The target is the 2-isopropylmalate synthase LeuA allosteric (dimerisation) domain-containing protein, from the Terrabacteria group.

Target sequence: MGAARLRVNRLKVEREGGRVRVDVELSHNGQTTLGHGESAEGQQPTVLAAAAATVAALNEFLPAPWRLRCDAAVTQSVAQRDTVIVELQLRSEEVEERLVGSAVADRIPEEAAVRAVLNAAERRTTPLL

Starting binder sequence: MREIFVLIDREDGEIQIHIFISYDEEKGRVRIRIRIKVGGRIVFTFESTDPELARLALRLIEQ

Computed backbone of the complex, before any changes:
């Protein structure tokens, strides 16, 4: 795998009827992957849908038996800024590792959730790509 | 109400396209906003309430 970094090509967030649907497109070395996530208001945070979509897209780049799972995504609002914090689990047959990442949102917290997942995963997944 | 927000990011964030579409089904109203940023500066803003443009924008986003 090359030294090129993962990039976020596209984020789509759709809100309708108390539901949020998120699509994330990632790219690496000219290849793209797509991930999808959903949430319902009042059941789980909307940033979790964005984090799950990002993990799904990232998993498509990982070689077997490696797989990520998003365990948590939360938003912290301090003053005028939202910070999203995510907790992931990276697993293989012999390894299980907890990863934590964060990102500050400029526009919407779902965007920060995407960046937080990449922040959490980058050091451990880049060698596997 | 239905709201759609799309971020498209190219050149490591040097070019960013932001699309916002909202539908208010009860009032039959639609709103579109498109912004293009280059180097962090807004170089293009477009806003419309034309439902045909909203439909076209949705088709292009779904490509």
């Amino acid at each position: 795998m090359g030294a090129a970094r993962l990039r976020v090509n596209r984020l789509k967030v759709e809100r309708e009827g108390g539901r949020v649907r998120v699509d994330v497109e990632l790219s690496h070395n000219g290849q793209t992957t797509l991930g999808h996530g959903e949430s319902a208001e009042g059941q789980q945070p909307t940033v979790l849908a964005a984090a799950a979509a990002t993990v799904a897209a990232l998993n498509e780049f990982l070689p077997a038996p490696w797989r990520l799972r998003c365990d948590a995504a939360v938003t912290q609002s301090v003053a005028q800024r939202d910070t999203v914090i995510v907790e992931l689990q990276l697993r293989s047959e012999e390894v299980e590792e907890r990863l934590v990442g964060s990102a500050v949102a400029d526009r919407i917290p779902e965007e920060a959730a995407v960046r937080a997942v990449l922040n959490a995963a980058e050091r451990r997944t880049t060698p596997l790509l | 109400m239905r709201e759609i927000f799309v971020l498209i990011d190219r050149e490591d964030g040097e070019i960013q396209i932001h699309i916002f579409i909202s539908y208010d089904e009860e009032k039959g109203r639609v709103r579109i906003r498109i912004r293009i940023k280059v180097g962090g500066r807004i170089v293009f803003t477009f806003e419309s309430t034309d439902p045909e443009l909203a439909r076209l924008a949705l088709r292009l986003i779904e490509q």

Every structure and every verdict on binding here is computed, not measured in a laboratory.

Problem. The starting design is the current lead. Its Ile4 sits on the binder's first strand, with its side chain against the target's Lys12 and Glu14. Does I4N improve the predicted complementarity at the interface with the target?

Solution. No, predicted binding worsens by a wide margin. Asn4 still touches the target's Glu14 but loses Lys12. Two contacts appear nearby: the binder's Glu3 forms a salt bridge with the target's Arg15, and Phe5 reaches Val13. They do not rescue the candidate. A likely reason is that asparagine is smaller and more polar than isoleucine, so it buries less greasy surface. Ile4 stays.

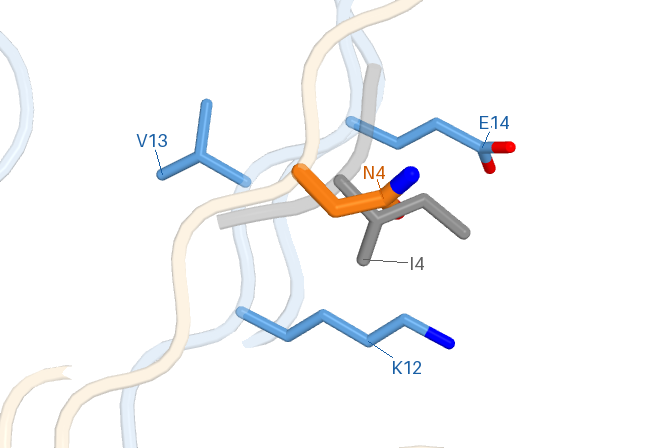
Close-up of I4N, with the old side chain gray, the new one orange, and the target's Lys12, Val13 and Glu14 blue. Dashes in these pictures mark polar contacts in a single prediction; a bond that most other predictions lack is treated as absent in the text.

Problem. Two substitutions arrive together. F5Y changes a first-strand residue that rests against the target's Ile108 and pairs with Val13 through its backbone. I61A trims a helix residue that touches Lys12 and hydrogen-bonds to Arg10 through its backbone. Could you kindly advise me whether the pair is predicted to weaken or strengthen the binder's grip?

Solution. It strengthens it, according to the prediction, and both substitutions are carried forward. Tyr5 keeps the backbone pairing and the Ile108 contact, and adds one with Val13. Ala61 keeps its backbone hydrogen bond but gives up Lys12. Tyrosine remains a large aromatic residue, which probably suits this greasy patch, but the two changes were made together and the gain cannot be assigned to either.

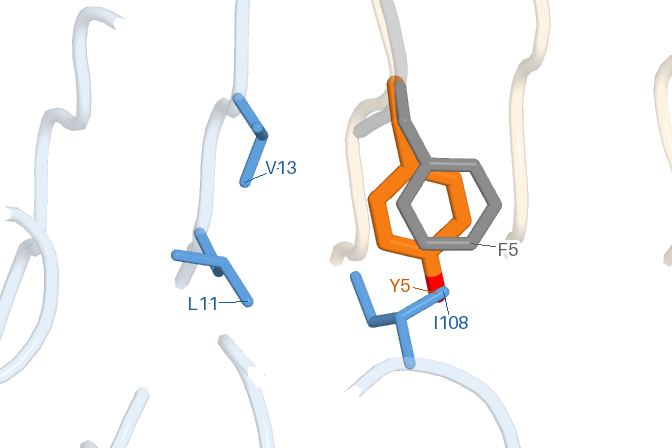
Close-up of F5Y, old side chain gray and new one orange, with the target's Leu11, Val13 and Ile108 in blue.

Problem. Ile8, on the first strand, lies against the target's Arg10. Relative to the current lead, which now carries Tyr5 and Ala61, is the I8Q candidate predicted to be a tighter or a looser binder?

Solution. Looser, by the model's estimate. Gln8 still lies against the target's Arg10, so the direct contact survives the swap. What disappears is a neighboring one: the side chain of the binder's own Arg10 no longer hydrogen-bonds to the backbone of the target's Asn9. That lost bond may account for the decline. Ile8 is retained.

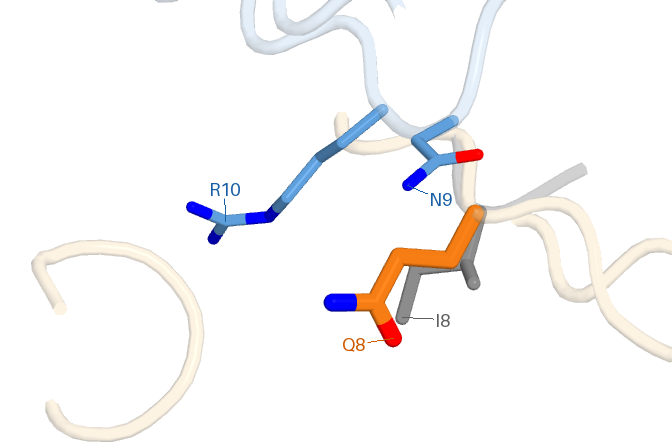
Close-up of I8Q, showing the gray original and orange replacement beside the target's Asn9 and Arg10 in blue.

Problem. R2H and L7Y both fall on the first strand. In the current lead, Arg2 forms a salt bridge with the target's Glu14 and rests against Glu16, while Leu7 pairs with Leu11 through its backbone. I'd welcome your opinion on whether this double substitution pushes the predicted affinity up or down.

Solution. Down, and far down, in the prediction. The binder adopts a different pose: His2 now sits against Val8, and Tyr7 pairs through its backbone with Val13 and Arg15 while touching Glu14. The salt bridge from position 2 is gone. Histidine carries less positive charge than arginine at neutral pH, so it is probably a poorer partner for the two glutamates, though the effect of L7Y cannot be separated out. The lead is unchanged.

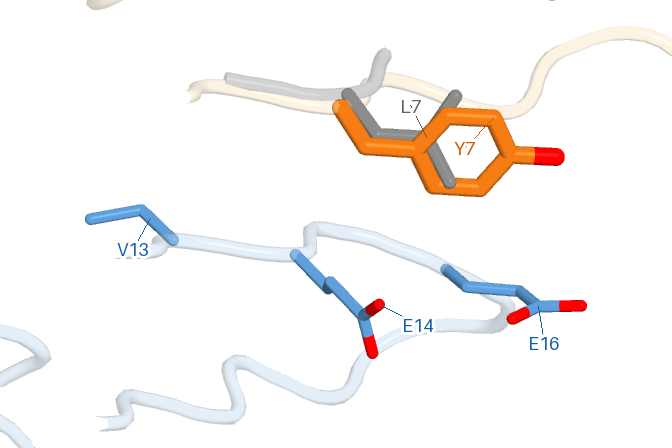
Close-up of L7Y, with the old binder laid onto the new pose, the side chains in gray and orange, and the target's Val13, Glu14 and Glu16 in blue.

Problem. Now Arg2 is exchanged for the other long, positively charged residue. Does R2K improve the predicted fit against the target?

Solution. No, predicted binding is about the same. Lys2 keeps the salt bridge with the target's Glu14 and the contact with Glu16, and also rests against Glu14. The binder's Ile4 loses its own contact with Glu14. The simplest inference is that positive charge is what matters here, and lysine supplies it as arginine does. With no gain, Arg2 remains in the lead.

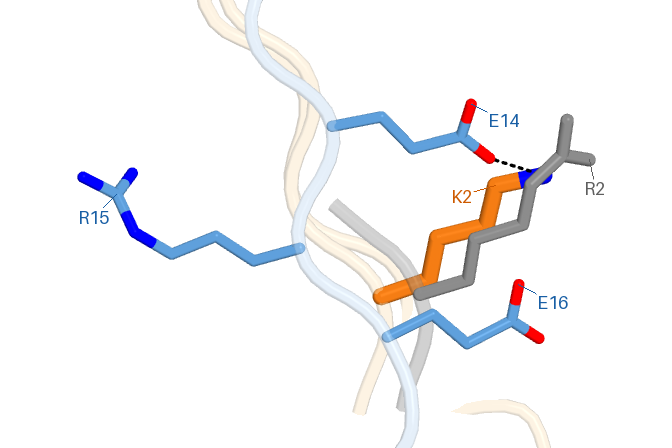
Close-up of R2K, old side chain gray, new one orange, and the target's Glu14, Arg15 and Glu16 blue.

Problem. Consider E25D with L58M. Glu25 is a loop residue lying near the target's Glu16, a pairing of like charges. Leu58, on the helix, has no lasting contact with the target. Would you expect the two together to weaken or strengthen the modelled grip?

Solution. Neither; the predicted grip is essentially unchanged. Asp25 no longer sits near Glu16, and Met58 makes only a faint contact with Lys12. Aspartate is shorter than glutamate, which probably explains the greater distance. Relieving that repulsion brings no visible benefit in this pairing, and the lead keeps Glu25 and Leu58.

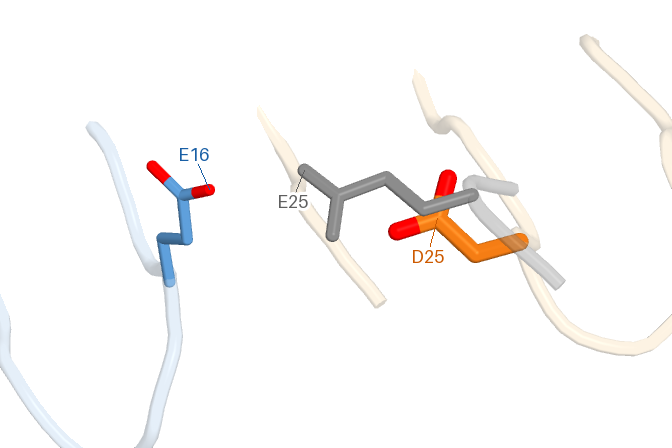
Close-up of E25D, with the original side chain gray, the replacement orange, and the target's Glu16 blue.

Problem. R2N and Y5M are introduced together on the first strand. One removes the charge facing the target's Glu14 and Glu16; the other replaces the aromatic ring lying against Val13 and Ile108. Is this candidate predicted to bind more tightly or more loosely than the current lead?

Solution. More loosely, the prediction says. The pose changes. Asn2 now pairs through its backbone with Val8 and Asn9 and rests against Asn9, while Met5 lies against Arg10 and Lys12 and pairs with Leu11 and Val13. Asparagine is uncharged, so it cannot replace the lost salt bridge, a plausible contributor. This test alone does not say which substitution does the damage. Neither is kept.

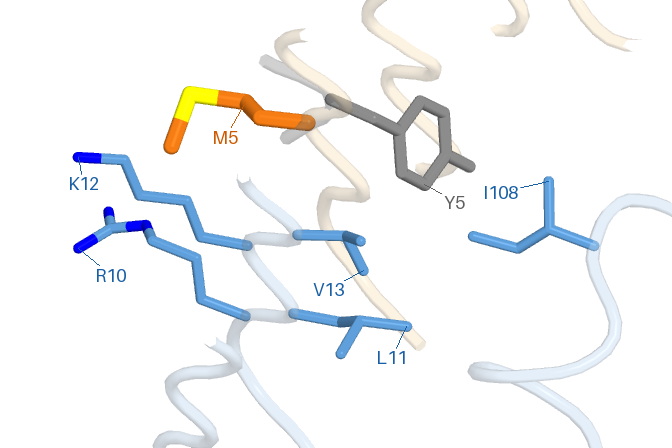
Close-up of Y5M from the double substitution, gray for old and orange for new, with the target's Arg10, Leu11, Lys12, Val13 and Ile108 in blue.

Problem. Tyr5 touches the target's Val13 and Ile108. Does Y5D push the predicted affinity up or down?

Solution. Down, with a large predicted loss. The model no longer settles on a trustworthy placement for the binder, so there are no new contacts to interpret. The chemistry offers a reasonable inference: aspartate puts a small, charged group where a big aromatic one met two greasy target residues. Tyr5 stays.

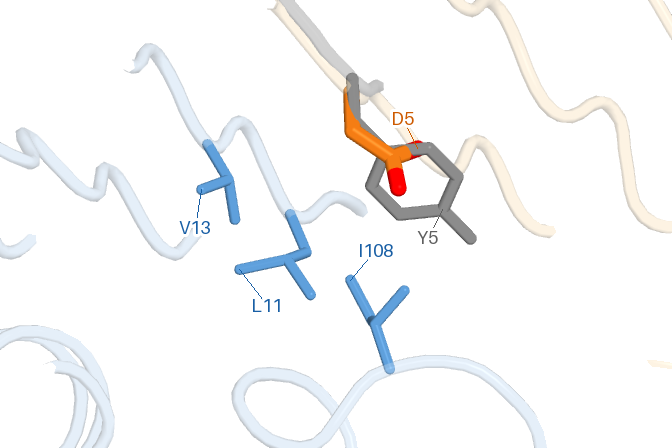
Close-up of Y5D, the variant laid onto the earlier design's pose, with side chains in gray and orange and the target's Leu11, Val13 and Ile108 in blue.

Problem. E3G and I4R alter adjacent first-strand residues. Glu3 pairs with the target's Arg15 through its backbone, and Ile4 rests against Lys12 and Glu14. Do these substitutions improve the predicted complementarity?

Solution. No, predicted binding becomes far worse, and again no dependable pose emerges. Arg4 might have been expected to welcome Glu14, but it would also bring positive charge toward Lys12, which may be part of the trouble. Glycine, for its part, makes a strand more flexible. The two effects cannot be disentangled, so the lead keeps both original residues.

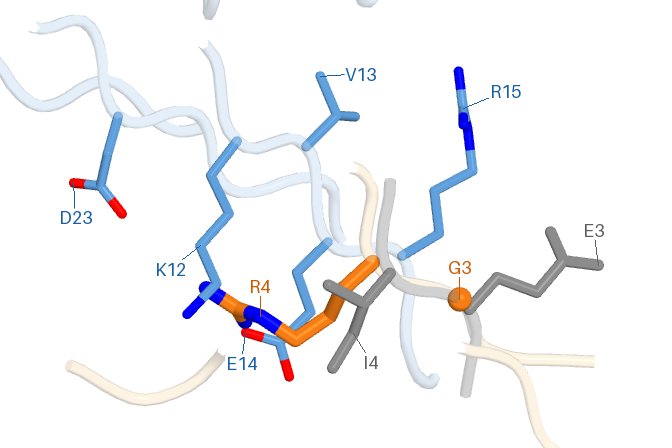
Close-up of I4R and E3G, the variant laid onto the earlier design's pose, old side chains gray, new ones orange, and the target's Lys12, Val13, Glu14, Arg15 and Asp23 blue.

Problem. Y5M returns, this time alone. Does it weaken or strengthen the binder's predicted hold on the target?

Solution. Neither, as the hold is predicted to be about equal. Met5 keeps the backbone pairing with Val13 and the contact with Ile108, but its side chain leaves Val13. Elsewhere, the binder's Leu7 gains Leu11 and Ile108, Asp9 forms a salt bridge with Arg107, and the binder's Arg35 moves away from that same arginine. Methionine is also large and greasy, which probably explains why it is tolerated. The result makes R2N, or its combination with Y5M, the likelier source of the earlier double candidate's decline. Tyr5 is retained.

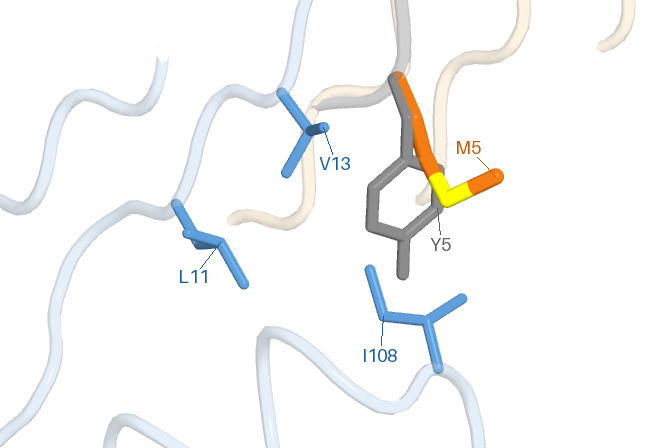
Close-up of Y5M as a single substitution, gray before and orange after, with the target's Leu11, Val13 and Ile108 in blue.

Problem. E3K reverses a charge, and V6D places one where a valine rests against the target's Lys12. Relative to the current lead, is the pair a tighter or a looser predicted binder?

Solution. Much looser, in the model's judgment. The binder shifts, and neither Lys3 nor Asp6 holds a lasting contact with the target. Tyr5 also loses Val13, and Asp12 loses its salt bridge with Arg7. Aspartate could in principle attract Lys12, yet no such contact forms; losing valine's greasy surface may be the greater cost. Since both changes came at once, the blame stays shared, and neither is adopted.

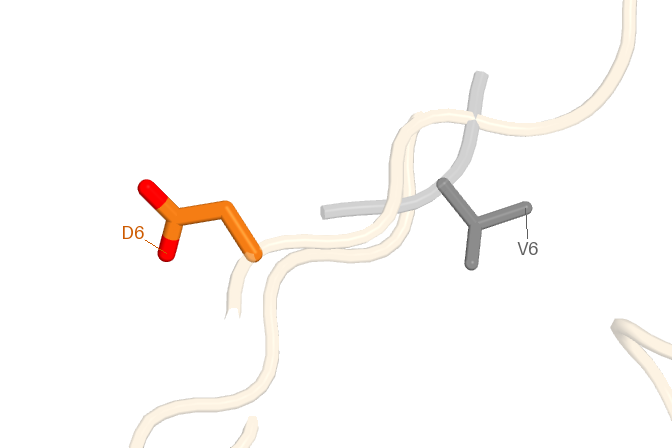
Close-up of V6D, with the old binder laid onto the new pose, the old side chain gray and the new one orange.

Problem. L7N makes a first-strand residue polar, and E25A removes the loop charge near the target's Glu16. I'd welcome your opinion on which way the two together move the predicted affinity.

Solution. Down, by prediction. Asn7 preserves the backbone pairing with the target's Leu11, and Ala25 has no lasting contact. The binder's Arg35 also moves away from Arg107, removing a second like-charge encounter. The listed changes therefore do not explain the decline. Asparagine's polarity in place of leucine is a possible cause, but not an isolated one. The lead stands.

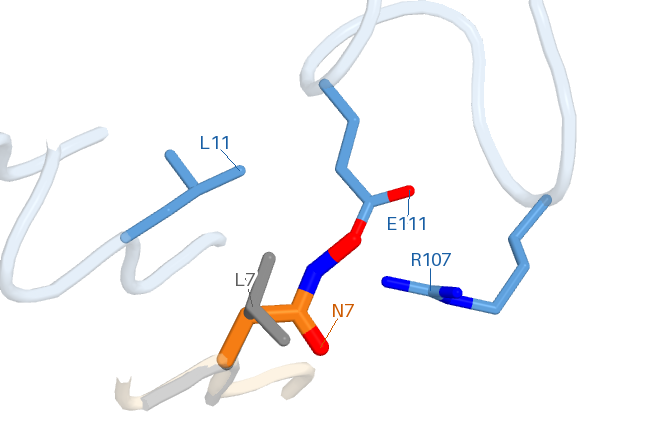
Close-up of L7N, original side chain gray and new one orange, near the target's Leu11, Arg107 and Glu111 in blue.

Problem. Asp9, toward the end of the first strand, pairs with the target's Asn9 through its backbone, but its side chain has no partner. Does D9I improve the predicted complementarity?

Solution. Yes, predicted binding improves, and Ile9 joins Tyr5 and Ala61 in the lead. The backbone pairing remains, while the new side chain rests against the target's Val8. The binder's Phe20, on the second strand, also gains contact with Ile108. Here the substitution acts alone, so the gain belongs to it; the probable reason is that a greasy side chain suits a valine neighbor better than a charged one.

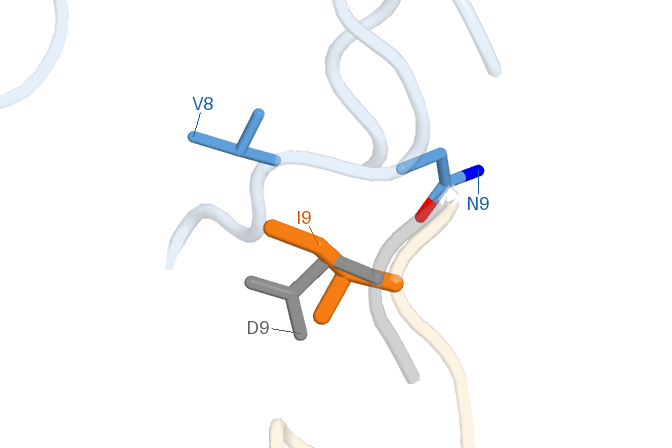
Close-up of D9I, the old side chain gray, the new one orange, and the target's Val8 and Asn9 blue.

Problem. V6I enlarges the residue against the target's Lys12. E14P changes the binder's own Glu14, a second-strand residue without lasting target contact. Is the combined effect predicted to weaken or strengthen the grip?

Solution. It weakens it, the prediction indicates. Ile6 keeps Lys12, Glu3 gains a salt bridge with Arg15, and Leu7 gains Arg107 and Glu111. Against this, the binder's Asp12 loses its contact and salt bridge with Arg7. Proline commonly disturbs strands, so Pro14 may unsettle the binder itself, though the pair leaves this unproven. Neither substitution is kept.

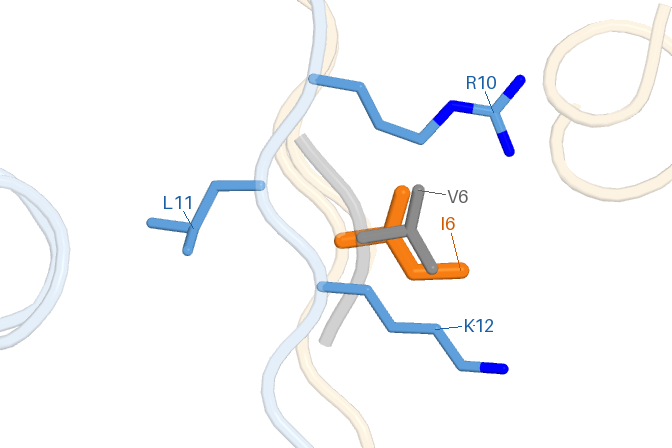
Close-up of V6I, gray for the old side chain and orange for the new, with the target's Arg10, Leu11 and Lys12 in blue.

Problem. Glu62, near the end of the helix, forms a salt bridge with the target's Lys12. Relative to the current lead, is E62S predicted to be tighter or looser?

Solution. Neither; the predicted affinity roughly matches. Ser62 loses the salt bridge and only grazes the target's Arg10. Serine is short and uncharged, so the lost bond is no surprise. The inference is that this salt bridge contributes little to the predicted binding. Glu62 stays, since its replacement offers no gain.

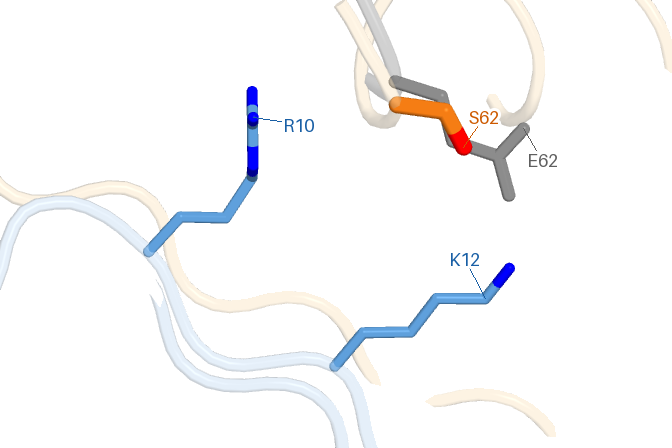
Close-up of E62S, with the gray original and orange replacement beside the target's Arg10 and Lys12 in blue.

Problem. E3R puts a positive charge near the target's Arg15, and V6I accompanies it. Does the predicted affinity go up or down?

Solution. In neither direction, it seems; the prediction is about level with the lead. Arg3 keeps the backbone pairing with Arg15 and rests against it despite the matching charges, and Ile6 still lies against Lys12. Backbone pairing does not depend on side-chain charge, which may be why position 3 tolerates the change. Neither substitution is adopted.

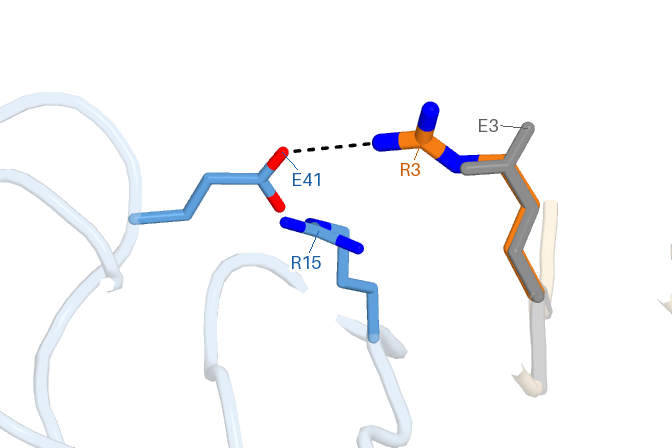
Close-up of E3R, old side chain gray, new one orange, and the target's Arg15 and Glu41 blue.

The best design overall is therefore the lead carrying F5Y, I61A and D9I, which is predicted to bind far better than the starting design.

Final binder sequence: MREIYVLIIREDGEIQIHIFISYDEEKGRVRIRIRIKVGGRIVFTFESTDPELARLALRLAEQ

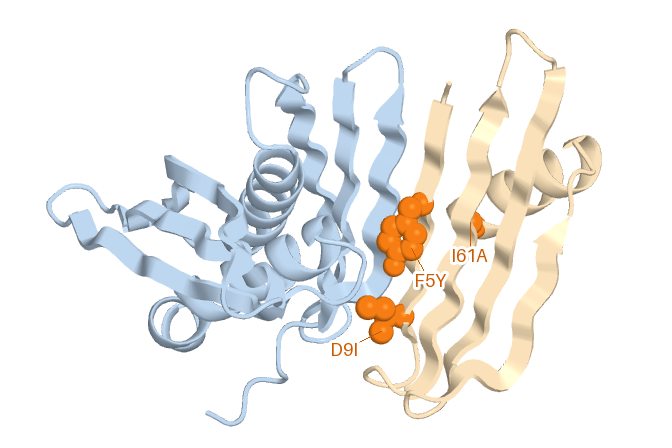
The whole final complex, target pale blue and binder pale orange, with the side chains that differ from the start shown as orange spheres.

What the predictions favor for this target is a binder whose first strand pairs with the target's strand from Arg7 to Glu16 and brings the right side chains with it. Position 2 favors a long positive residue facing Glu14 and Glu16: arginine and lysine do equally well, while histidine and asparagine appear only in pairs that lose. Position 4 favors isoleucine; asparagine alone is costly, and arginine fails in company with E3G. Position 5 wants a large, greasy or aromatic side chain against Val13 and Ile108, with tyrosine and methionine about equal and aspartate strongly disfavored. Position 9 gains from isoleucine beside Val8, and position 8 prefers isoleucine to glutamine.

Other lessons are less certain. Valine serves well at position 6 and isoleucine seems tolerable, while aspartate appears only in a failing pair. Leucine is the safest choice at position 7, since its replacements were tested only alongside other changes. Position 3 accepts arginine in one pair, though glycine and lysine each feature in a poor one. The Glu62 salt bridge looks dispensable. Above all, the predictions advise against putting small polar or acidic side chains among the strand's greasy contacts, and suggest caution with proline in the neighboring strand.